# Nanobody design against GrpE

The target is the nucleotide exchange factor GrpE from Micrococcales, possibly a single domain of it.

Target sequence: MAARSPPSPPSLEDTLGRLGWSSYGAVGDEFDPQIHEALTSQASTEVTVPTVRLVAQPGHRVGDRVVRPARVIVAQPE

Starting nanobody, numbered sequentially along the chain: QVQLQESGGGLVQAGGSLRLSCAASGSFSAMLYAGWYRQAPGKQRELVAHSIIGQKPEYADSVKGRFTISRDNAKNTVYLQMNSLKPEDTAVYYCNAILRLRDDDVDKYWGQGTQVTVSS

Predicted starting complex, target first:
């Protein structure tokens, strides 16, 4: 087999990942006010704890440091 | 530059019907949430009905079976059909929306309100 080409320069996403940067926030996550911002809420009989129903904007963190919270709509237990 | 404008309020006798409209204008790509709230004199603003994109609407107990929220995405308009109106429904009705803007930022907007008066 021919030798592999040299690796491409790291992308911005690769560089940010190596620095510990990541996105977070998914439908179904338990709501956590330290990392989520609730834009509004909706009552639900389908959940037993406050739960992310819609992710309006993902959150960003570097390591454990929240750069911006995930902005979400929350299902609140009835 | 986003604006929400309510219309369709007015004076109606008890038992009557009104349809409120909330037209969203400006540069946005999606309406993630739309809600109708109301405030009577001397009372706190309260939720009437709301709709999260892709979810069934939710209603305050006091209006279930009488009011229906709906959307026309082509017109960027949210409606509140109000049937079997009672004097207790008298209030200023406000539209609230959470919009995804063209730059993918998200923000929450309120309209200026439309008066609904139900006489007995």

All structures and binding effects described here are computed predictions, and none has been measured.

## 1. L32F, I52V and R100Y

This mutant changes a residue in each CDR. L32 rests against target A56, I52 sits among target Q42, L54 and I73, and R100 hydrogen-bonds to the backbone of target A56.

Engineered into the starting design, the substitutions are predicted to loosen binding greatly. The mutant has no reliable modelled placement on the target. A bulkier residue at 32, a smaller one at 52 and the lost charge at 100 could each contribute, so the start remains the working design.

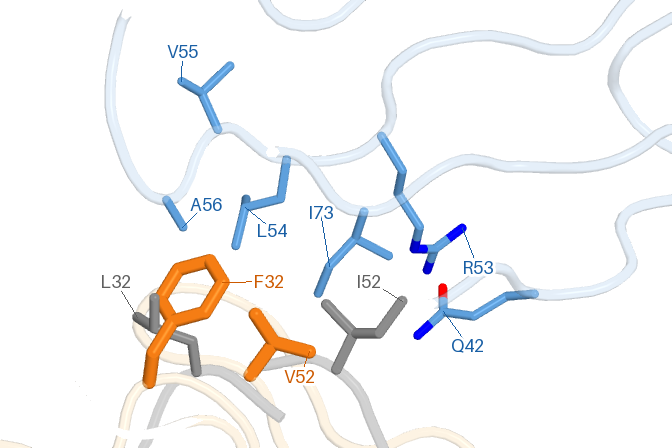
L32F and I52V near target Q42, L54, A56 and I73, with old side chains in gray, new ones in orange and target residues in blue. The close-ups each come from a single predicted structure, whose polar contacts are dashed; only those that persist from model to model count as bonds in the text.

## 2. R100K

Lysine replaces the CDR3 arginine that donates a hydrogen bond to the backbone of target A56.

The R100K variant is predicted to bind about as well as the working design, and is not adopted. K100 only grazes A56, which suggests that the hydrogen bond is dispensable when the side chain stays long and positively charged.

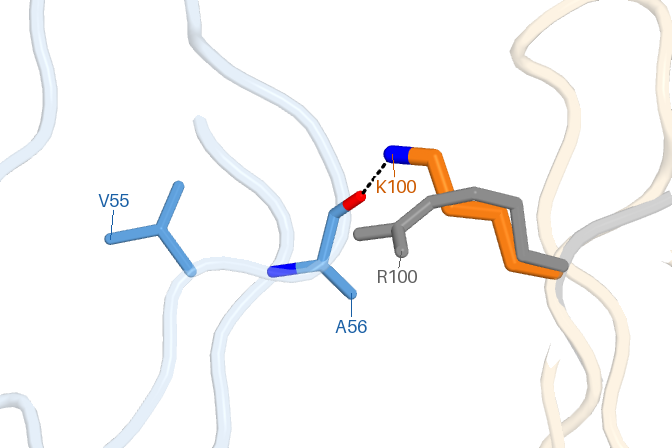
R100K beside target V55 and A56.

## 3. D104E

D104, in CDR3, makes only slight contact with target Q57. Glutamate keeps its charge and adds a methylene.

With D104E in the binder, predicted affinity holds. E104 is just as marginal to Q57, so the extra reach apparently finds no partner. The working design keeps D104.

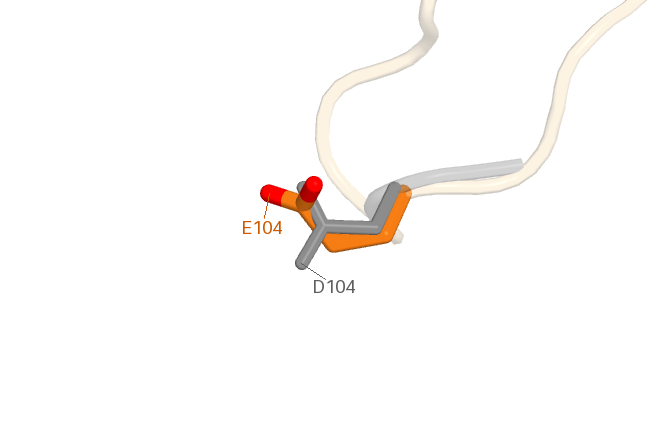
D104E, with no target residue close enough to be drawn.

## 4. D105S

D105 hydrogen-bonds to target Q57. Serine is shorter and uncharged, though still polar.

In the working design, D105S preserves predicted binding, and it is not carried forward. S105 loses the hydrogen bond and merely brushes Q57. That bond seems to be worth little, as is common where water can take over from a polar partner.

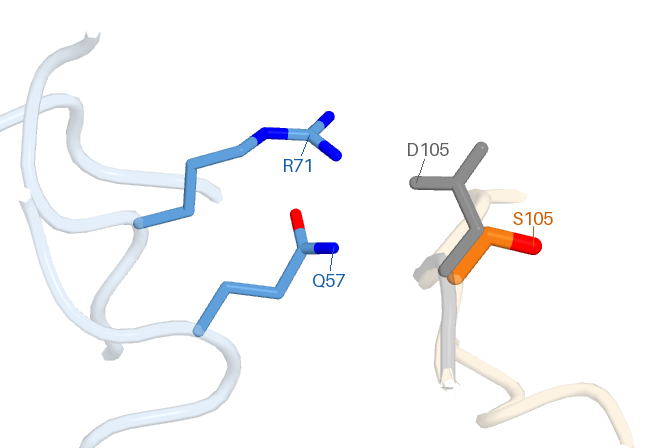
D105S near target Q57 and R71.

## 5. V106Y

V106, in CDR3, lies against target A56 and Q57, while its backbone hydrogen-bonds to target R71.

The V106Y variant is predicted to bind far worse, and the model cannot place it with confidence. A tyrosine ring probably needs more room than this site offers, and displacing the loop would also endanger the backbone bond to R71. V106 stays.

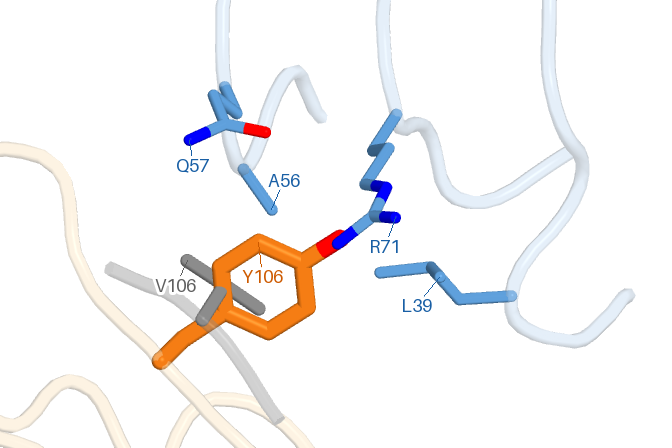
V106Y among target L39, A56, Q57 and R71.

## 6. R100N

Asparagine, a short neutral amide, replaces the arginine that reaches the backbone of target A56.

When R100N goes into the binder, predicted affinity falls, and the binding arrangement becomes uncertain. Lysine gives up the A56 hydrogen bond at no evident cost, so losing that bond is unlikely to be the whole explanation. Length, positive charge or both probably matter here. The substitution is dropped.

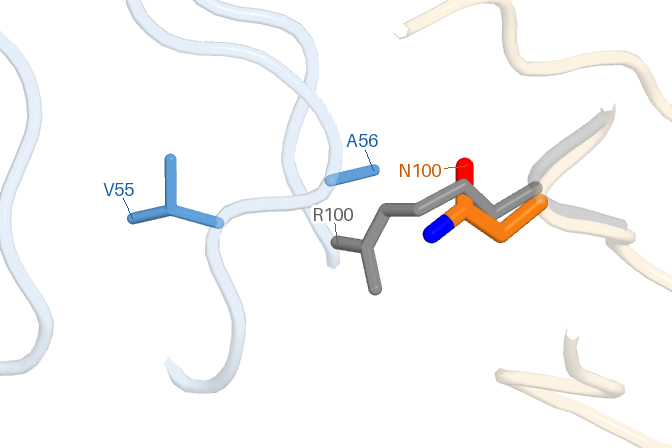
R100N beside target V55 and A56.

## 7. I53T

The binder's I53, in CDR2, is at the edge of contact with target L54. Threonine keeps the branched shape but is smaller and more polar.

Introduced into the working design, I53T leaves predicted binding about the same. T53 likewise just skims L54, suggesting that this position buries little against the target. I53 is retained.

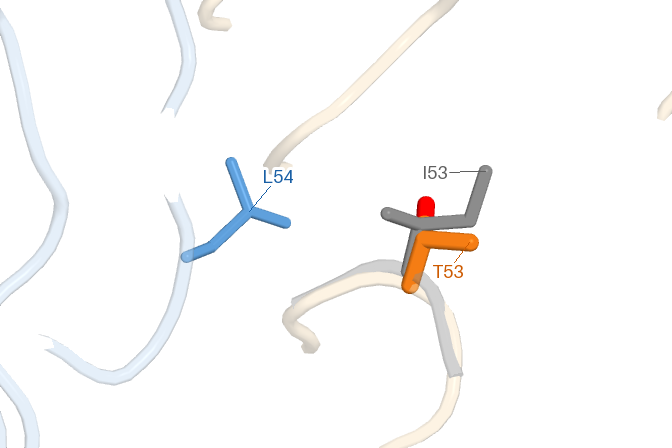
I53T next to target L54.

## 8. I52W

I52 nestles between target Q42, L54 and I73. Tryptophan is also hydrophobic, but much larger and more rigid.

The I52W variant is expected to bind far worse, with no dependable model of the complex. The likely cause is crowding, since a flat indole is a poor match for a space that suits a compact aliphatic side chain. The working design is unchanged.

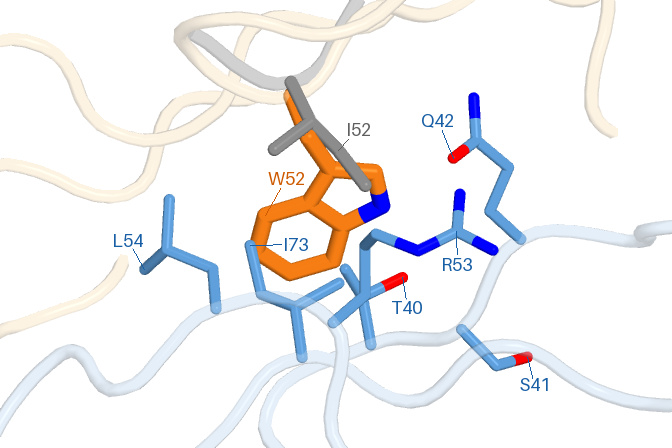
I52W laid onto the earlier design's pose, near target Q42, R53, L54 and I73.

## 9. Y33T, I98Y and K108Y

Y33, in CDR1, covers target T40 and I73. In CDR3, I98 contacts target L39, and K108 hydrogen-bonds to the backbone of that same leucine.

With these substitutions in the binder, predicted affinity falls steeply, and no trustworthy pose emerges. The mutant removes a ring from T40 and I73 while adding bulk around L39. Either could disrupt this patch, and the effects cannot be separated. None is kept.

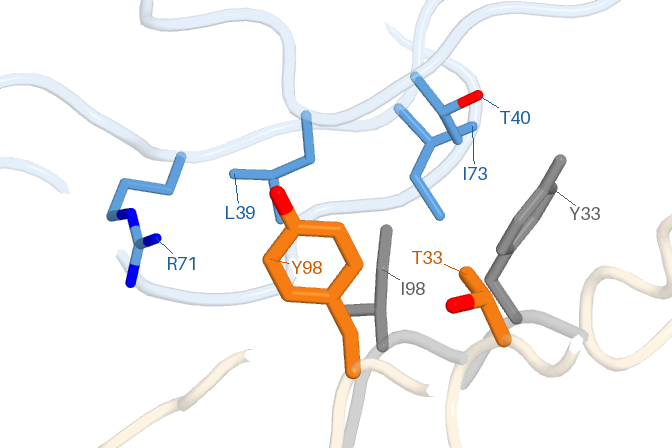
I98Y and Y33T near target L39, T40, R71 and I73.

## 10. Q55E, E58V and R100K

In CDR2, Q55 lies along target R53 and hydrogen-bonds to it. E58 contacts target Q42 and A43, with a hydrogen bond to the A43 backbone. R100 bonds to the backbone of target A56.

Engineered in together, the substitutions tighten predicted binding, and this mutant becomes the working design. E55 forms a salt bridge with R53, V58 keeps the Q42 contact but gives up A43, and K100 only grazes A56. Elsewhere, binder I52 gains contact with R53, and binder D104 gains a backbone hydrogen bond to target Q57.

R100K alone makes little difference, so the gain probably comes from CDR2. Pairing an acid with R53 is a plausible source, but its share cannot be separated from that of E58V.

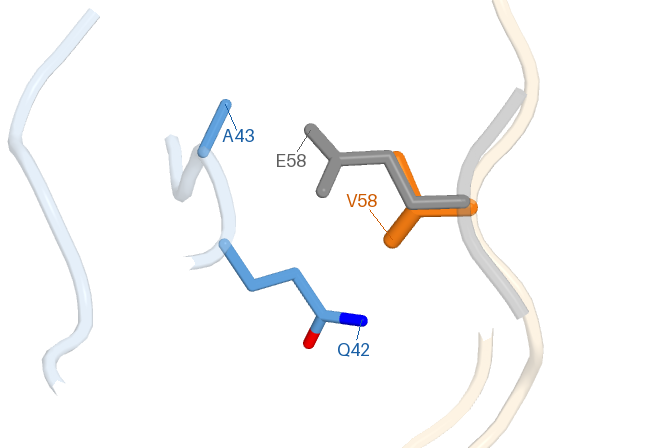
E58V beside target Q42 and A43.

## 11. A34V

A34, in CDR1, has no persistent contact with the target, although it directly follows the interface residue Y33.

The A34V variant is predicted to bind better and becomes the working design. V34 has no lasting target contact either, so the contacts do not explain the gain. The larger side chain may fill space within the nanobody and steady the neighboring residues.

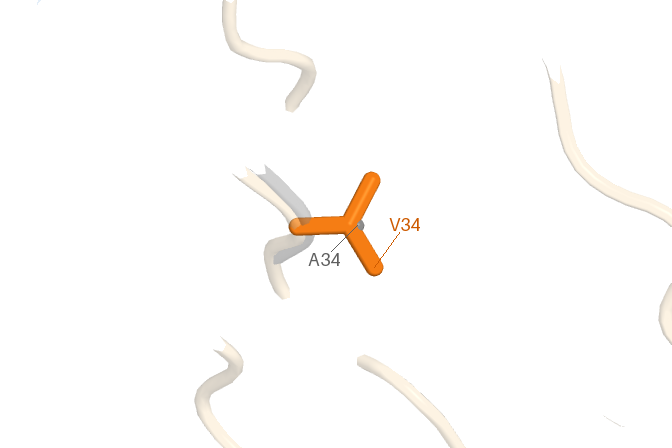
A34V, with no target residue within drawing range.

## 12. Y33N, D104S and D105Q

Y33 spans target T40 and I73. In the current model, D104 touches target Q57 only lightly, and D105 forms a salt bridge with target R71.

When these substitutions go into the binder, predicted affinity drops sharply. N33 still reaches I73 but loses T40, while S104 and Q105 only brush Q57, and the salt bridge is gone. Losing the aromatic ring is a likely cost, given that D105S is tolerated in the starting design, but the lost charges may also count. The mutant is set aside.

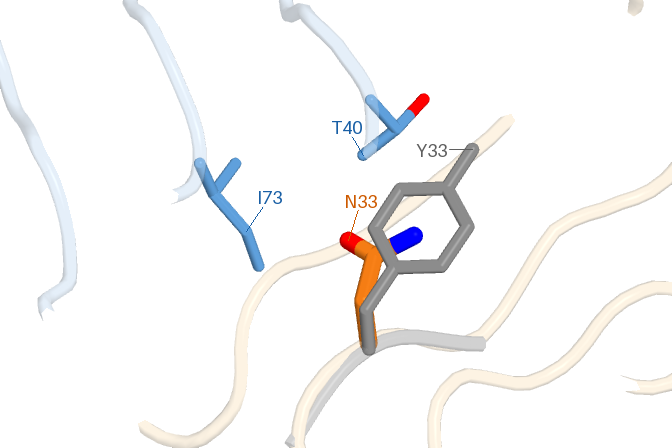
Y33N near target T40 and I73.

## 13. L32M

L32 leans on target A56. Methionine is similarly hydrophobic, but unbranched and more flexible.

In the working design, L32M preserves predicted binding. M32 contacts target L54 as well as A56, yet the wider contact brings no clear benefit, perhaps because a flexible chain costs more to hold in place. L32 stays.

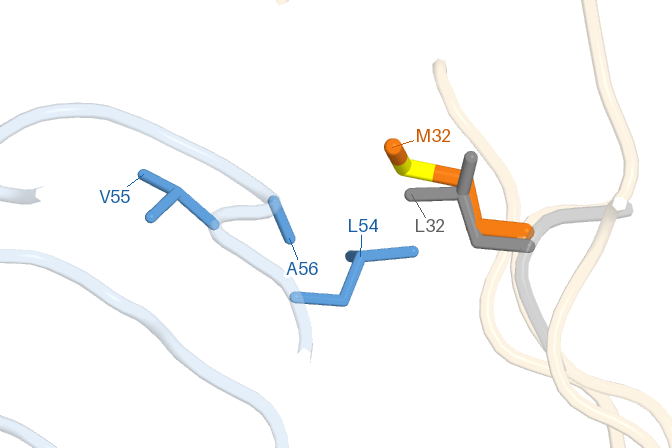
L32M against target L54, V55 and A56.

## 14. L32I, E55Y and I98S

L32 contacts target A56, and E55 lies along target R53 in a salt bridge. I98 now sits against target L39, T40 and I73.

This variant is predicted to bind far worse, and its position on the target is unresolved. It removes the charge pair, puts a small polar residue on a largely hydrophobic patch and shifts the branch point at 32. Any of these could be responsible, and all are discarded.

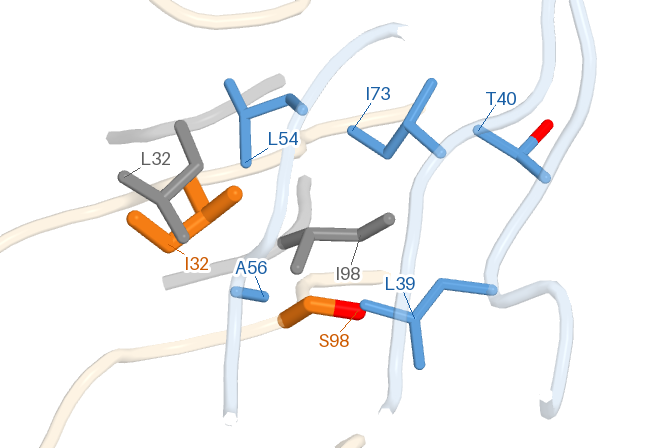
L32I and I98S near target L39, T40, L54, A56 and I73.

## 15. S51F, I53Y and I98L

The binder's S51 and I53 make glancing contact with target Q42 and L54, respectively. I98 fits against target L39, T40 and I73.

With these substitutions, predicted affinity falls a long way. F51 still hardly reaches Q42, and Y53 has no stable target contact. L98 keeps L39 and I73 but loses T40, and binder Y33 loses I73. The new rings may distort CDR2, or leucine may unsettle the packing shared by positions 33 and 98. The working design stands.

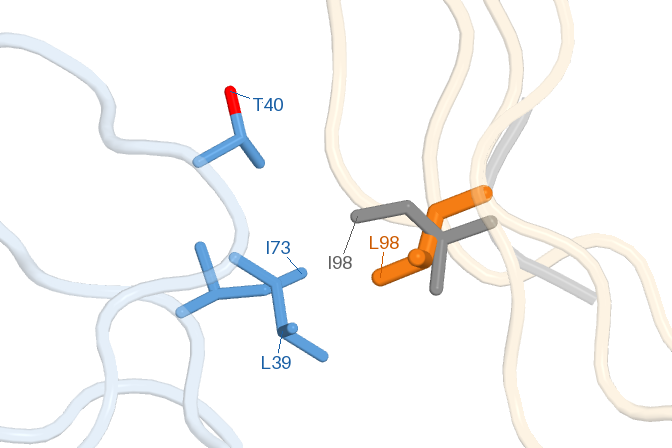
I98L against target L39, T40 and I73.

## 16. E55Q, V58E and D104G

This mutant restores the starting residues at 55 and 58 and removes the side chain at 104. Beforehand, E55 pairs with target R53, V58 contacts target Q42, and D104 skims target Q57.

Engineered into the working design, the set greatly loosens predicted binding and is not kept. Q55 makes a hydrogen bond to R53 in place of the salt bridge. E58 regains its contacts with target A43 but sits near the like charge of target E78, and G104 stays marginal to Q57.

Weaker attraction at 55 and repulsion at 58 would agree with mutant 10, although glycine may also make CDR3 too mobile.

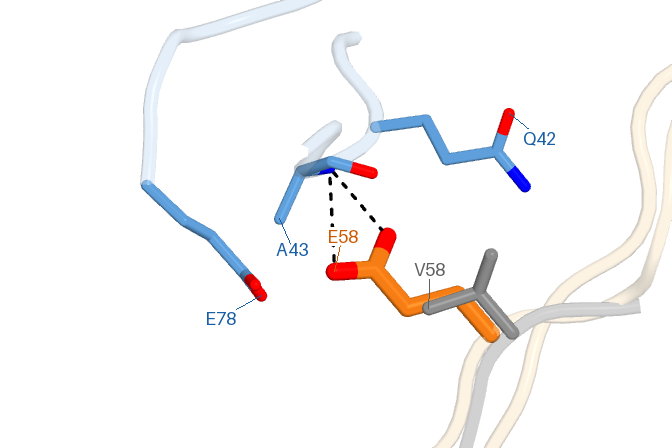
V58E near target Q42, A43 and E78.

## 17. D107G

D107 lies between the CDR3 interface residues V106 and K108 but makes no steady target contact itself.

The D107G variant is predicted to bind better and becomes the working design. G107 also stays clear of the target, but binder V106 now rests against target R71. Glycine allows backbone angles that other residues resist, which may let the loop settle closer. Removing a negative charge could also contribute.

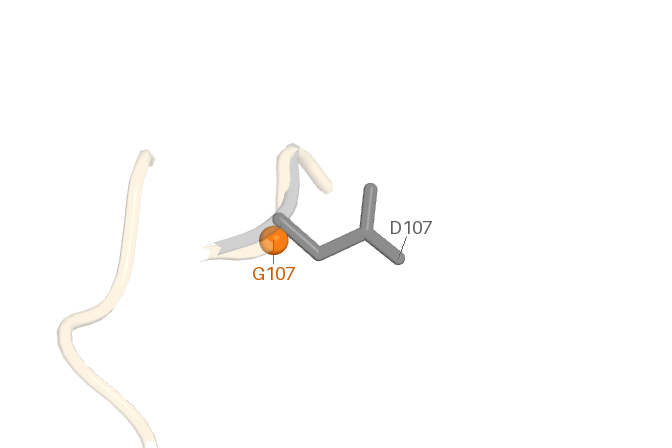
D107G, with no target residue near enough to appear.

## 18. D104S

In the working design, D104 has a backbone hydrogen bond to target Q57.

When D104S goes into the binder, predicted affinity holds. S104 keeps the bond, though binder V106 loses its packing against target R71. A bond made through the main chain can survive a change of side chain, which fits the tolerance of both serine and glutamate here. The substitution is not adopted.

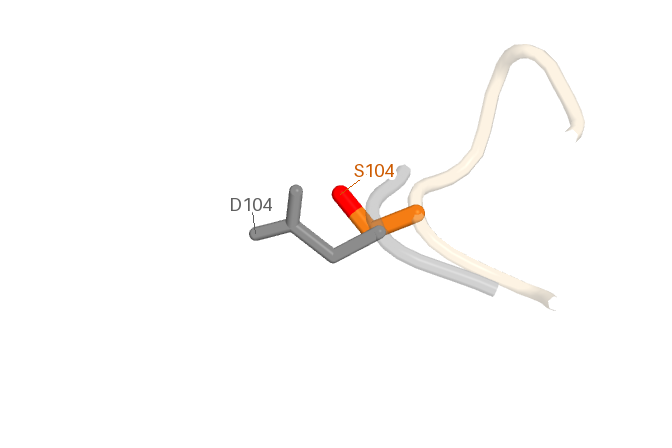
D104S, with no target residue close enough to be shown.

## Final design and what GrpE wants from a binder

The best design is mutant 17, which carries A34V, Q55E, E58V, R100K and D107G. It is predicted to bind far better than the start, and its interface is modelled with confidence.

Final sequence: QVQLQESGGGLVQAGGSLRLSCAASGSFSAMLYVGWYRQAPGKQRELVAHSIIGEKPVYADSVKGRFTISRDNAKNTVYLQMNSLKPEDTAVYYCNAILKLRDDDVGKYWGQGTQVTVSS

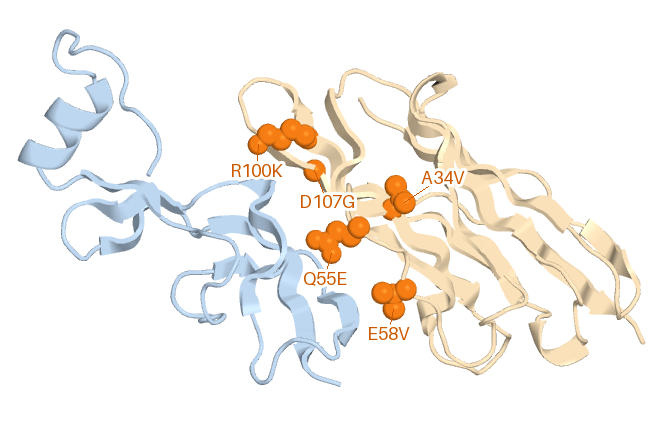
The final complex, with the target in pale blue, the binder in pale orange and side chains that differ from the start as orange spheres.

The predictions favor closely fitted hydrophobic residues across the target's strands and adjoining loop. Binder I52 meets target Q42, R53, L54 and I73, with binder H50 also against Q42. Binder Y33 and I98 cover target T40 and I73, and I98 extends to L39. Binder V106 lies against target A56, Q57 and R71, and either leucine or methionine at 32 suits A56.

Around these, the predictions favor an acid at 55 facing target R53 together with a neutral valine at 58, near target E78. Position 100 appears to prefer a long, positive side chain. Hydrogen bonds involving the main chain link binder K100, D104, V106 and K108 to target A56, Q57, R71 and L39, respectively. Valine at 34 and glycine at 107 each improve predicted binding without steady target contact, while 53, 104 and 105 tolerate the modest single substitutions tried.

The clearest things to avoid are large aromatics at 52 or 106 and a short neutral residue at 100. Every mutant that replaces Y33 or I98 is also predicted to bind far worse, though each carries other substitutions, so the case for keeping those residues is less direct.